Biochemist: A histidine sits on one helix of the target, a HEAT repeat domain-containing protein from Bacillota, with an antibody loop gathered around it.

The target sequence is: MEQHDLSKIQKLQEKGKSDKIIKYLSSSDDTVVVAALEALSRIKDEDSVNSIAHMIDNPDPKIRVEAAKALGSIGTEYAKTYLLHRLNAEQDETVKAAIKEALHTLAEHH

The starting antibody Fv is: VH: EVTLKESGPALVKPTQTLTLTCTFSGFSLTTVAMGVGWIRQPPGKALEWLANIFWDDPEGYNPSLKNRLTISKDTSKNQVVLTMTNMDPVDTATYYCARIDFGRLDVWGQGTMVTVSS VL: DIQMTQSPSSLSASVGDRVTITCLASEDILAALAWYQQKPGKAPKLLIYAASKLQSGVPSRFSGSGSGTDYTLTISSLQPEDFATYYCQQFLLVPWTFGGGTKVEIK

Predicted complex (target, then binder):
């Protein structure tokens, strides 16, 4: 776990530097990847949404859970489409539950 | 303006394979969140979903017809192709293609009537 | 598979009537529900998506409501062009499924 990466991501989020945060999604440290997903979900610009959406297909189910939470937090029709799409292909029950929870949150915010 | 049009044979004999082409314009299947679905409707009956294909290639099939259906796309031609094997008179229906946008079938083709008869 | 039970299967109404059509899902579909209108010889037309959101170009007399398993399409004041068959459809899980349809006929 790199504490400097977490601190850097927080500073980049405050400045809206999504292009730089996206590079942390390739980290081998899951804690860094999760922090990057959360930061991008707060920025919500087009590049952030697209990068989170690609992570919903990540081979690690823990990362897919966090990508689903991030998409749910964004709240756009685009995020909803990715969640619906992945739900139908997903095999991991924990990830399915996270996707359904994200979709439930989106339905409540009509 | 978004349009879709179905093409293929109007008459098919039992046991033959049906091939339908959906040609569309006004959107691209390379655009994120876009898809094309196939739906059929027997005369006087309800709508039945057949298959989907999306921008990122996953295909979805109606499991009651899964062994008989294949869907594919050619994004350079703006086309989606559905094949359905072993046709039977009960498969007589109007076949529609439609754009999937944000999980909804928002624009439909006019439909093509396919009759399966000896 | 998620079954969609639509009622009534048909109804007769006059111009100006308030019409209500219901759709029951066999399990929670999280408001992933659409309503379509179909006139004879024509393709279906999307009216409502996400249970309650009006598709662009659809008259405001159409509205959708509901949550969980129970959903409703309402036409507040029926017009001559509204005599058609209406379908609900869930888009939460494959296979996507349609209700059996509700034919709205002139009285």
């Amino acid at each position: 776990m790199e504490q400097h990466d977490l601190s850097k991501i927080q500073k980049l989020q405050e400045k809206g530097k999504s292009d730089k945060i996206i590079k942390y999604l390739s980290s081998s440290d899951d804690t860094v990847v999760v922090a990057a997903l959360e930061a991008l979900s707060r920025i919500k610009d087009e590049d952030s949404v697209n990068s989170i959406a690609h992570m919903i297909d990540n081979p690690d189910p823990k990362i897919r859970v966090e990508a689903a939470k991030a998409l749910g937090s964004i709240g756009t029709e685009y995020a909803k489409t990715y969640l619906l799409h992945r739900l139908n292909a997903e095999q991991d029950e924990t990830v399915k539950a996270a996707i359904k929870e994200a979709l439930h949150t989106l339905a409540e915010h009509h | 303006e978004v349009t879709l049009k179905e093409s293929g044979p109007a008459l098919v004999k039992p046991t033959q394979t049906l091939t339908l082409t959906c040609t569309f314009s006004g959107f691209s299947l390379t655009t994120v969140a876009m898809g094309v679905g196939w739906i059929r409707q027997p005369p006087g009956k309800a709508l039945e979903w057949l298959a989907n294909i999306f921008w990122d290639d996953p295909e979805g099939y109606n499991p009651s017809l899964k062994n008989r259906l294949t869907i594919s796309k050619d994004t350079s031609k703006n086309q989606v192709v559905l094949t359905m094997t072993n046709m039977d008179p009960v498969d007589t229906a109007t076949y529609y293609c439609a754009r999937i946008d944000f999980g909804r079938l928002d624009v439909w083709g006019q439909g093509t009537m396919v009759t399966v008869s000896s | 598979d998620i079954q969609m039970t639509q009622s009534p299967s048909s109804l007769s109404a006059s111009v100006g009537d308030r019409v209500t059509i219901t759709c029951l899902a066999s399990e929670d579909i999280l408001a992933a529900l659409a309503w379509y209108q179909q006139k004879p010889g024509k393709a279906p037309k999307l009216l409502i998506y996400a249970a309650s959101k009006l598709q662009s170009g659809v008259p405001s007399r159409f509205s959708g409501s509901g949550s969980g398993t129970d959903y409703t399409l309402t036409i507040s004041s029926l017009q001559p062009e509204d005599f058609a068959t209406y379908y609900c459809q869930q888009f939460l899980l494959v296979p996507w499924t349609f209700g059996g349809g509700t034919k709205v006929e002139i009285k």

How do the two meet?

Structural biologist: The heavy chain covers that histidine, H85, and the helical stretch from target E77 to Y82. The light chain reaches target E77, L84, L87, N88 and the region from K100 to H110. Numbering is sequential along each chain, without an antibody scheme. All structures and outcomes here are computed, and only experiments could confirm them. Each design is compared with the incumbent, the best so far.

Biochemist: What does heavy-chain W55S do in CDR-H2?

Structural biologist: It scores below the incumbent. The tryptophan lies against target Y82 and H85, whereas the serine design has no reliable predicted pose, so its contacts are unknown. Serine probably offers too little surface to cover those rings.

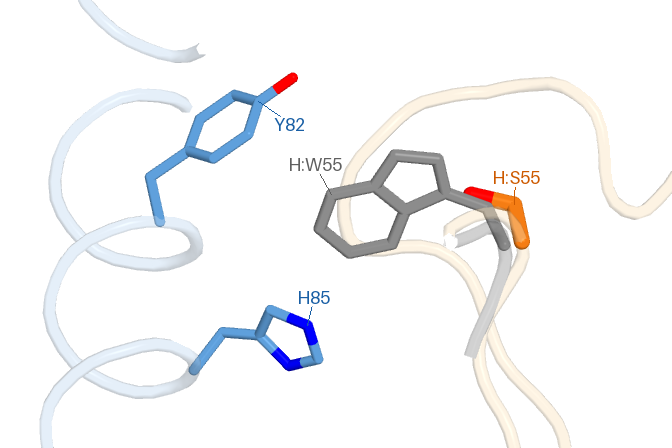
Heavy-chain W55S is laid onto the earlier design's pose, with the old side chain in gray, the new one in orange, and target Y82 and H85 in blue. Here and below, any dashes link polar atoms that lie close in one sampled model; only those that persist from model to model count as bonds in the text.

Biochemist: And heavy-chain W55Y together with F102L in CDR-H3?

Structural biologist: The pair scores below the incumbent. It alters both the tryptophan and the phenylalanine that rests on target E77, Y78 and T81, and the resulting complex is uncertain. Tyrosine has a smaller ring system and leucine has none, but either replacement could be responsible.

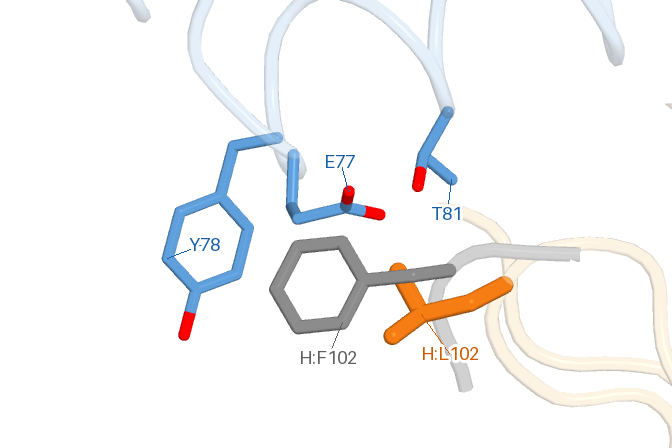
Heavy-chain F102L is shown with target E77, Y78 and T81.

Biochemist: How does heavy-chain A33R fare in CDR-H1?

Structural biologist: It scores about level with the incumbent and is not kept. Alanine touches target T81, and so does arginine. There seems to be room for a long, charged side chain, but it finds no additional partner.

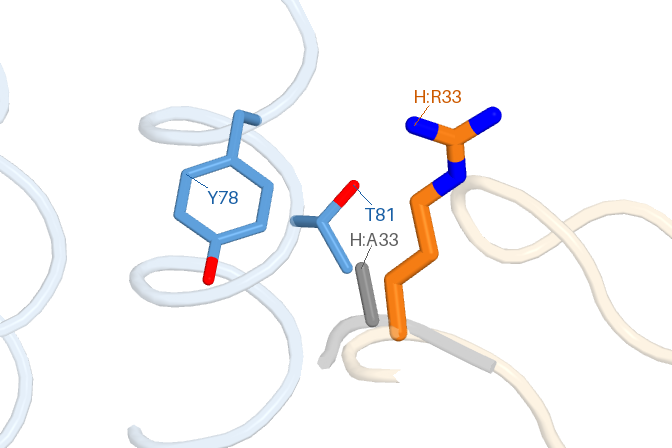
Heavy-chain A33R appears beside target Y78 and T81.

Biochemist: What about light-chain L30Q, in CDR-L1?

Structural biologist: That design scores below the incumbent. Leucine nestles against target K100, L103 and H104; with glutamine, the antibody cannot be placed with confidence. A polar amide may be a poor match for target L103 and the hydrocarbon stem of K100.

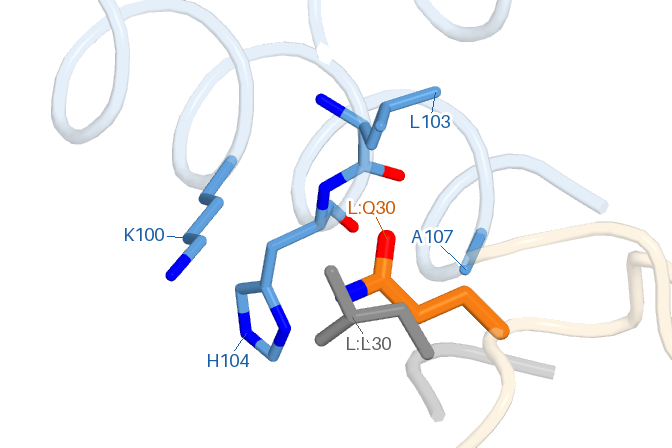
Light-chain L30Q is drawn with target K100, L103, H104 and A107.

Biochemist: Suppose CDR-H3 takes heavy-chain F102K and G103R.

Structural biologist: The result scores below the incumbent. Beforehand, the phenylalanine covers target E77, Y78 and T81 while the glycine just grazes T81. Afterward, no dependable arrangement emerges. Losing the ring or burying positive charges could be costly, and this design cannot separate the two replacements.

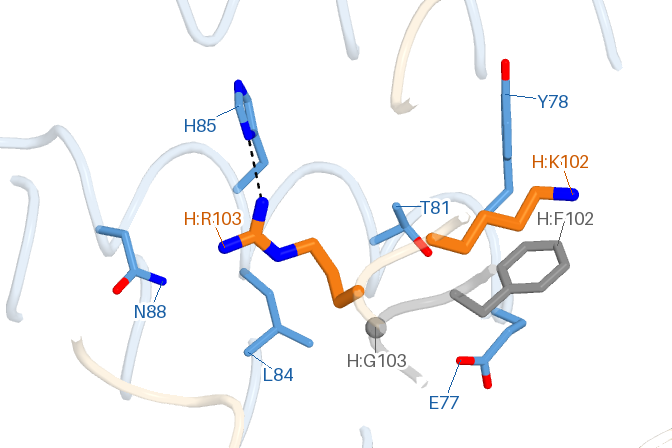
Heavy-chain F102K and G103R are shown with target E77, Y78, T81, L84, H85 and N88.

Biochemist: What happens with heavy-chain D56N in CDR-H2?

Structural biologist: It scores below the incumbent. Aspartate leans on target H85 and forms a hydrogen bond with it. Asparagine has nearly the same shape without the charge, and its design leaves the pose unresolved. The carboxylate may matter while this position is the histidine's hydrogen-bond partner.

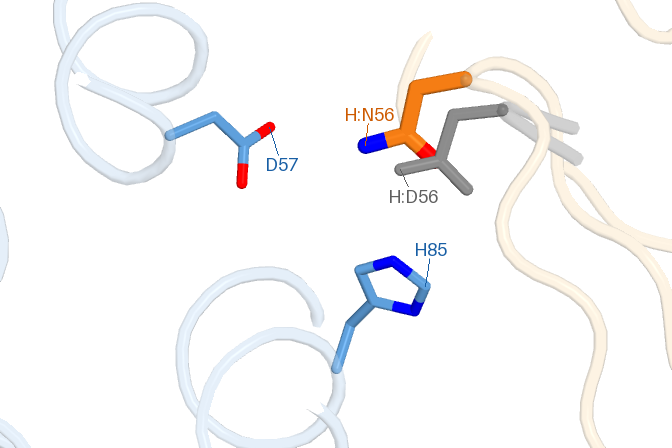
Heavy-chain D56N appears with target D57 and H85.

Biochemist: And heavy-chain W55Q?

Structural biologist: Glutamine scores below the incumbent's tryptophan. Its contacts cannot be trusted, so I can only infer that a flexible amide, though longer than serine, is no substitute for a broad ring against target Y82 and H85.

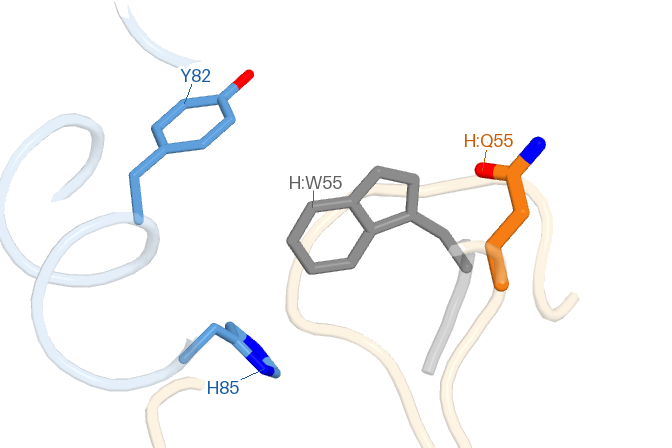
Heavy-chain W55Q is drawn beside target Y82 and H85.

Biochemist: How about light-chain A50V in CDR-L2 with F91I in CDR-L3?

Structural biologist: Together they score below the incumbent. The alanine only brushes target K80, and the phenylalanine sits against target L84. The new design has no clear pose. Both incoming side chains branch close to the backbone and might fit awkwardly despite being hydrophobic, but neither is examined alone.

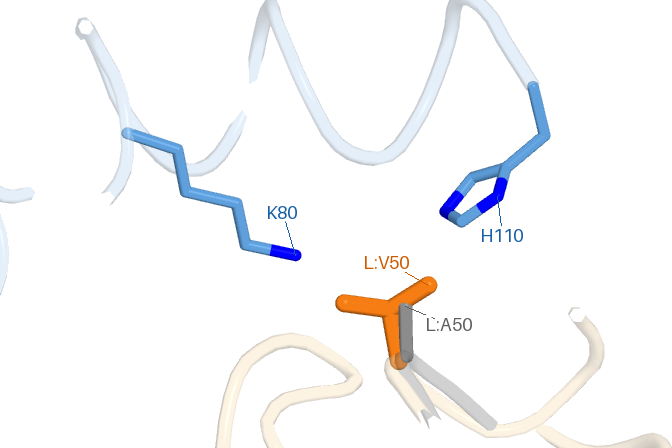
Light-chain A50V is laid onto the earlier design's pose near target K80 and H110.

Biochemist: What does light-chain Y49R do in the framework?

Structural biologist: This one scores below the incumbent. Tyrosine makes only glancing contact with target E77. Arginine could in principle pair with that glutamate, but there is no credible pose to support it. So faint an original contact does not explain the drop.

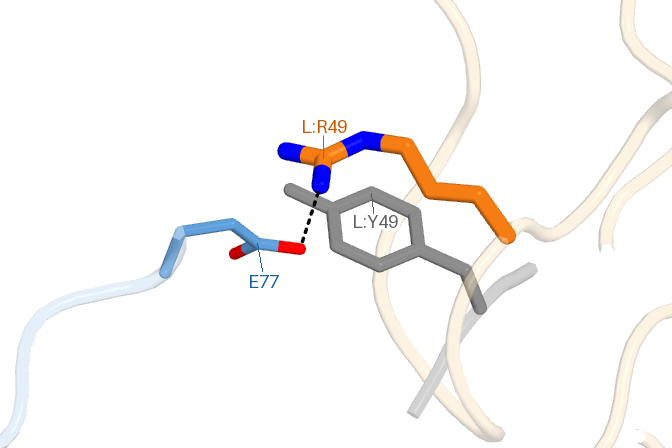
Light-chain Y49R is shown with target E77.

Biochemist: And heavy-chain F102L combined with light-chain L30F?

Structural biologist: The combination scores below the incumbent. It removes a ring from the patch at target E77, Y78 and T81 and introduces one where leucine meets target K100, L103 and H104. The new contacts are uncertain. Both positions stay hydrophobic, which suggests that shape matters at one or both.

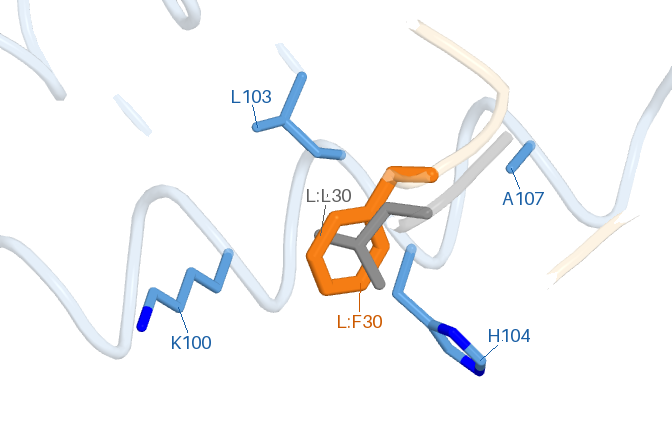
Light-chain L30F appears with target K100, L103, H104 and A107.

Biochemist: What comes of heavy-chain V32Y in CDR-H1 with W55I?

Structural biologist: That design scores below the incumbent. Valine touches target Y78 and Y82, sharing Y82 with the tryptophan, and the altered antibody has no settled placement. Losing the tryptophan could be enough, given the serine and glutamine results, so the effect of V32Y remains open.

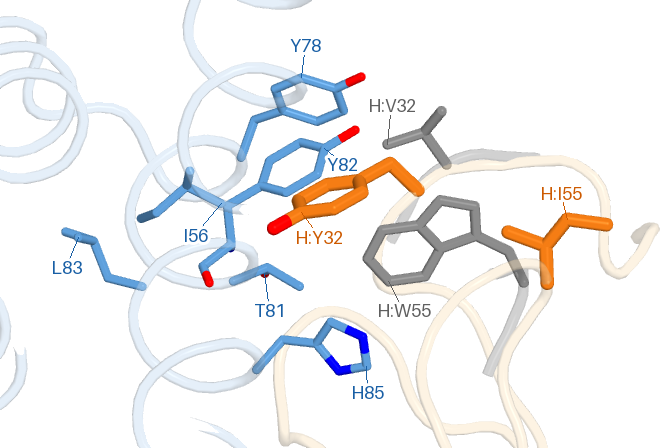
Heavy-chain V32Y and W55I are laid onto the earlier design's pose with target I56, Y78, T81, Y82, L83 and H85.

Biochemist: Where does heavy-chain F102Y land?

Structural biologist: Roughly even with the incumbent, so phenylalanine stays. Tyrosine retains the contacts with target E77 and T81 but gives up Y78. Either aromatic ring appears acceptable, and the hydroxyl brings no evident benefit.

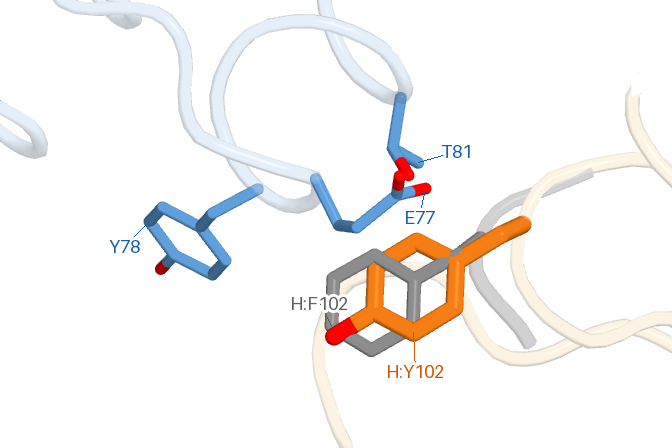
Heavy-chain F102Y is drawn with target E77, Y78 and T81.

Biochemist: And heavy-chain G103F, next door?

Structural biologist: It scores far above the incumbent and takes its place. Where glycine only skims target T81, phenylalanine presses against T81, L84 and H85. Heavy-chain W55 also gains contact with T81. Those target residues lie about a turn apart on one face of the helix, and the ring probably fills a space over them that glycine leaves empty.

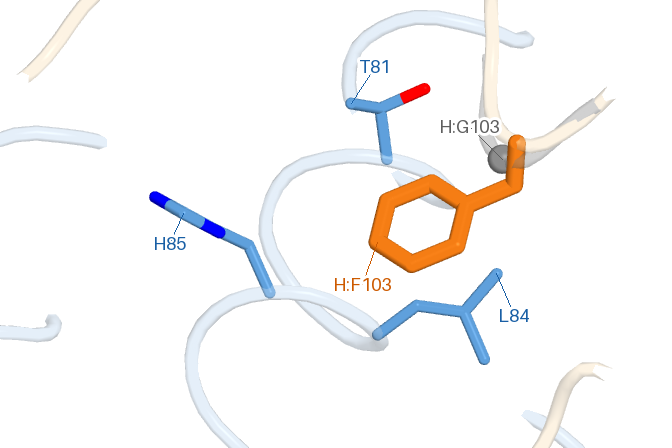
Heavy-chain G103F is shown with target T81, L84 and H85.

Biochemist: With that carried forward, what does heavy-chain G60Y do in CDR-H2?

Structural biologist: The design scores above the incumbent, and the replacement is kept. Glycine has no consistent target contact, while tyrosine lies against target H85 and forms a hydrogen bond with it. Heavy-chain D56 loses both its hydrogen bond and its packing there. The histidine effectively changes partners, and the advantage may be that tyrosine supplies an aromatic surface along with a polar group.

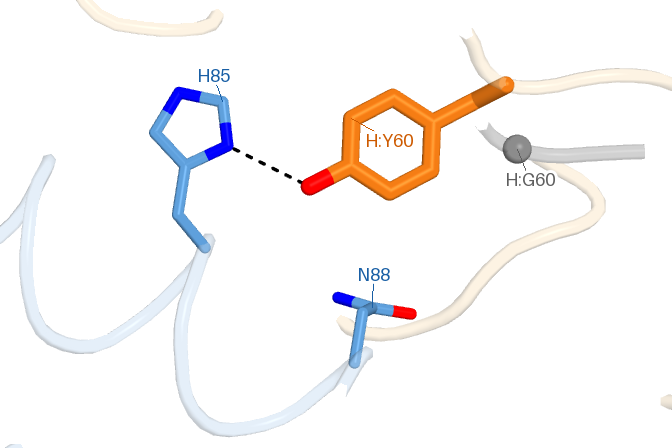
Heavy-chain G60Y appears beside target H85 and N88.

Biochemist: What about heavy-chain D56N now, paired with P58I in the same loop?

Structural biologist: The pair scores above the incumbent, and both are carried forward. Aspartate no longer holds a steady contact, and asparagine only brushes target H85. Isoleucine rests on H85, as proline does. These similar contacts do not explain the gain, and neither replacement can take the credit alone. D56N scores below the starting design on its own, so it may be tolerable here because heavy-chain Y60 now supplies the hydrogen bond.

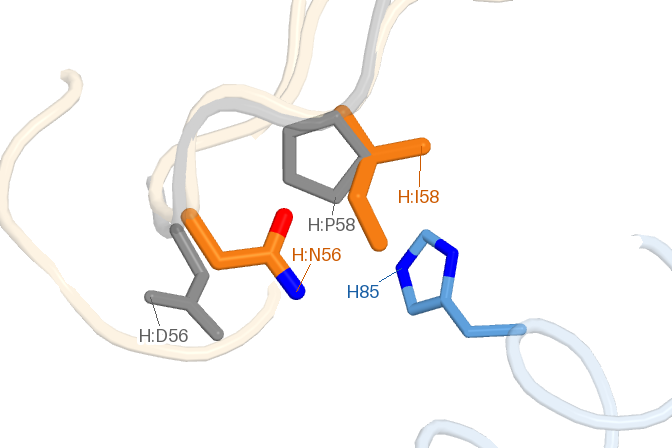
Heavy-chain P58I and D56N are drawn with target H85.

Biochemist: How does light-chain V94D fare in CDR-L3?

Structural biologist: It scores far below the incumbent. Valine makes a backbone hydrogen bond to target N88 and also packs against it. Aspartate keeps the bond but loses the packing. A likely further cost is that a charged group is partly shielded from water without a compensating partner.

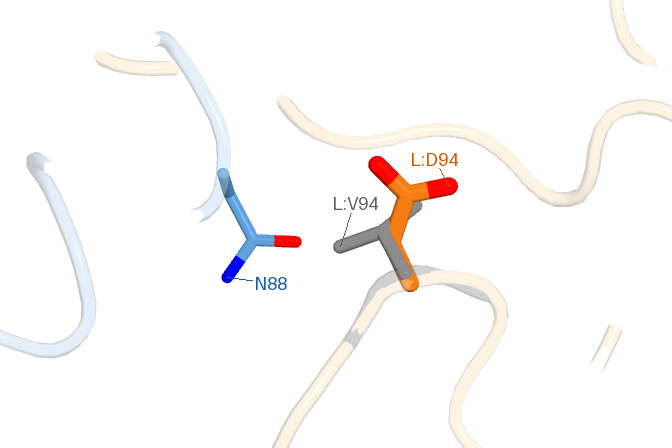
Light-chain V94D is shown beside target N88.

Biochemist: And light-chain A32I in CDR-L1?

Structural biologist: It scores about the same as the incumbent and is not adopted. Alanine has no lasting contact, and isoleucine reaches target K80 and L103. However, light-chain K53 loses its salt bridge to target E77, and light-chain F91 comes off target L84. The gains and losses plausibly cancel.

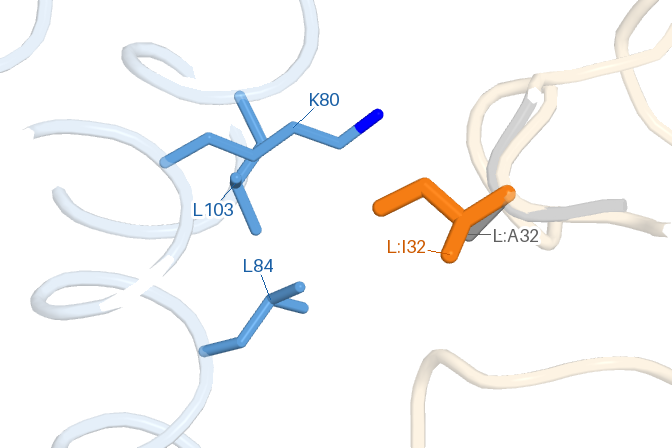
Light-chain A32I appears with target K80, L84 and L103.

Biochemist: What does heavy-chain F103N do?

Structural biologist: Asparagine scores below the incumbent's phenylalanine. It still touches target L84 but no longer reaches T81 or H85. Along with the glycine comparison, that suggests this position benefits from a side chain broad enough to span the helical turn.

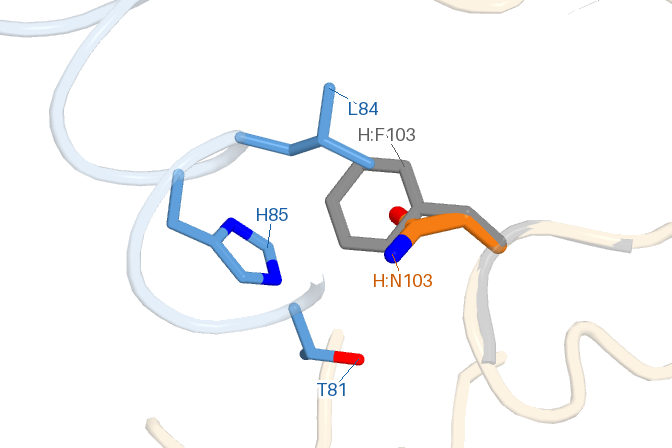
Heavy-chain F103N is drawn with target T81, L84 and H85.

Biochemist: Which design is best overall?

Structural biologist: The one carrying heavy-chain D56N, P58I, G60Y and G103F, with the light chain unchanged. It scores far above the start, and its interface is predicted with confidence.

Its sequence is: VH: EVTLKESGPALVKPTQTLTLTCTFSGFSLTTVAMGVGWIRQPPGKALEWLANIFWNDIEYYNPSLKNRLTISKDTSKNQVVLTMTNMDPVDTATYYCARIDFFRLDVWGQGTMVTVSS VL: DIQMTQSPSSLSASVGDRVTITCLASEDILAALAWYQQKPGKAPKLLIYAASKLQSGVPSRFSGSGSGTDYTLTISSLQPEDFATYYCQQFLLVPWTFGGGTKVEIK

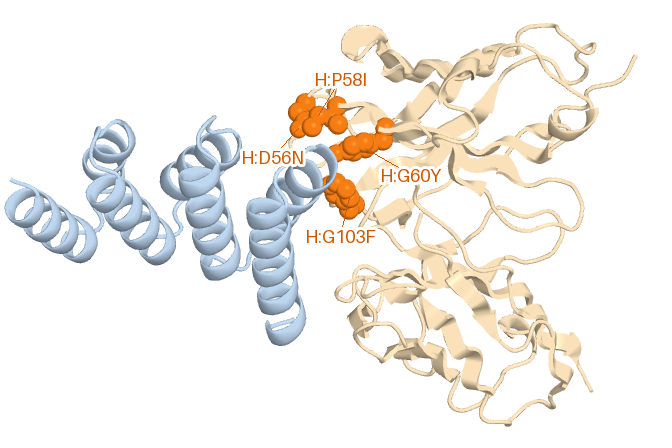
The whole final complex shows the target in pale blue and the binder in pale orange, with side chains that differ from the start as orange spheres.

Biochemist: So what does this target want from a binder?

Structural biologist: The predictions favor broad aromatic coverage of the helix bearing target H85. Heavy-chain F103 spans target T81, L84 and H85, and heavy-chain W55 covers target T81, Y82 and H85. Heavy-chain F54, I58 and Y60 also surround the histidine, with the tyrosine providing a hydrogen bond. Toward target E77 and Y78, heavy-chain position 102 accepts phenylalanine or tyrosine.

On the light-chain side, they favor keeping nonpolar L30 against target K100, L103 and H104, and light-chain V94 against target N88. Light-chain F91, L92 and L93 cover target L84 and L87, backbone hydrogen bonds hold target N88, and light-chain K53 pairs with target E77.

They disfavor smaller polar side chains at heavy-chain 55 and 103, and glutamine at light-chain 30, arginine at light-chain 49 and especially aspartate at light-chain 94. Extra bulk shows no predicted benefit at heavy-chain 33, where it reaches nothing new, or at light-chain 32, where new contacts come at the expense of existing ones.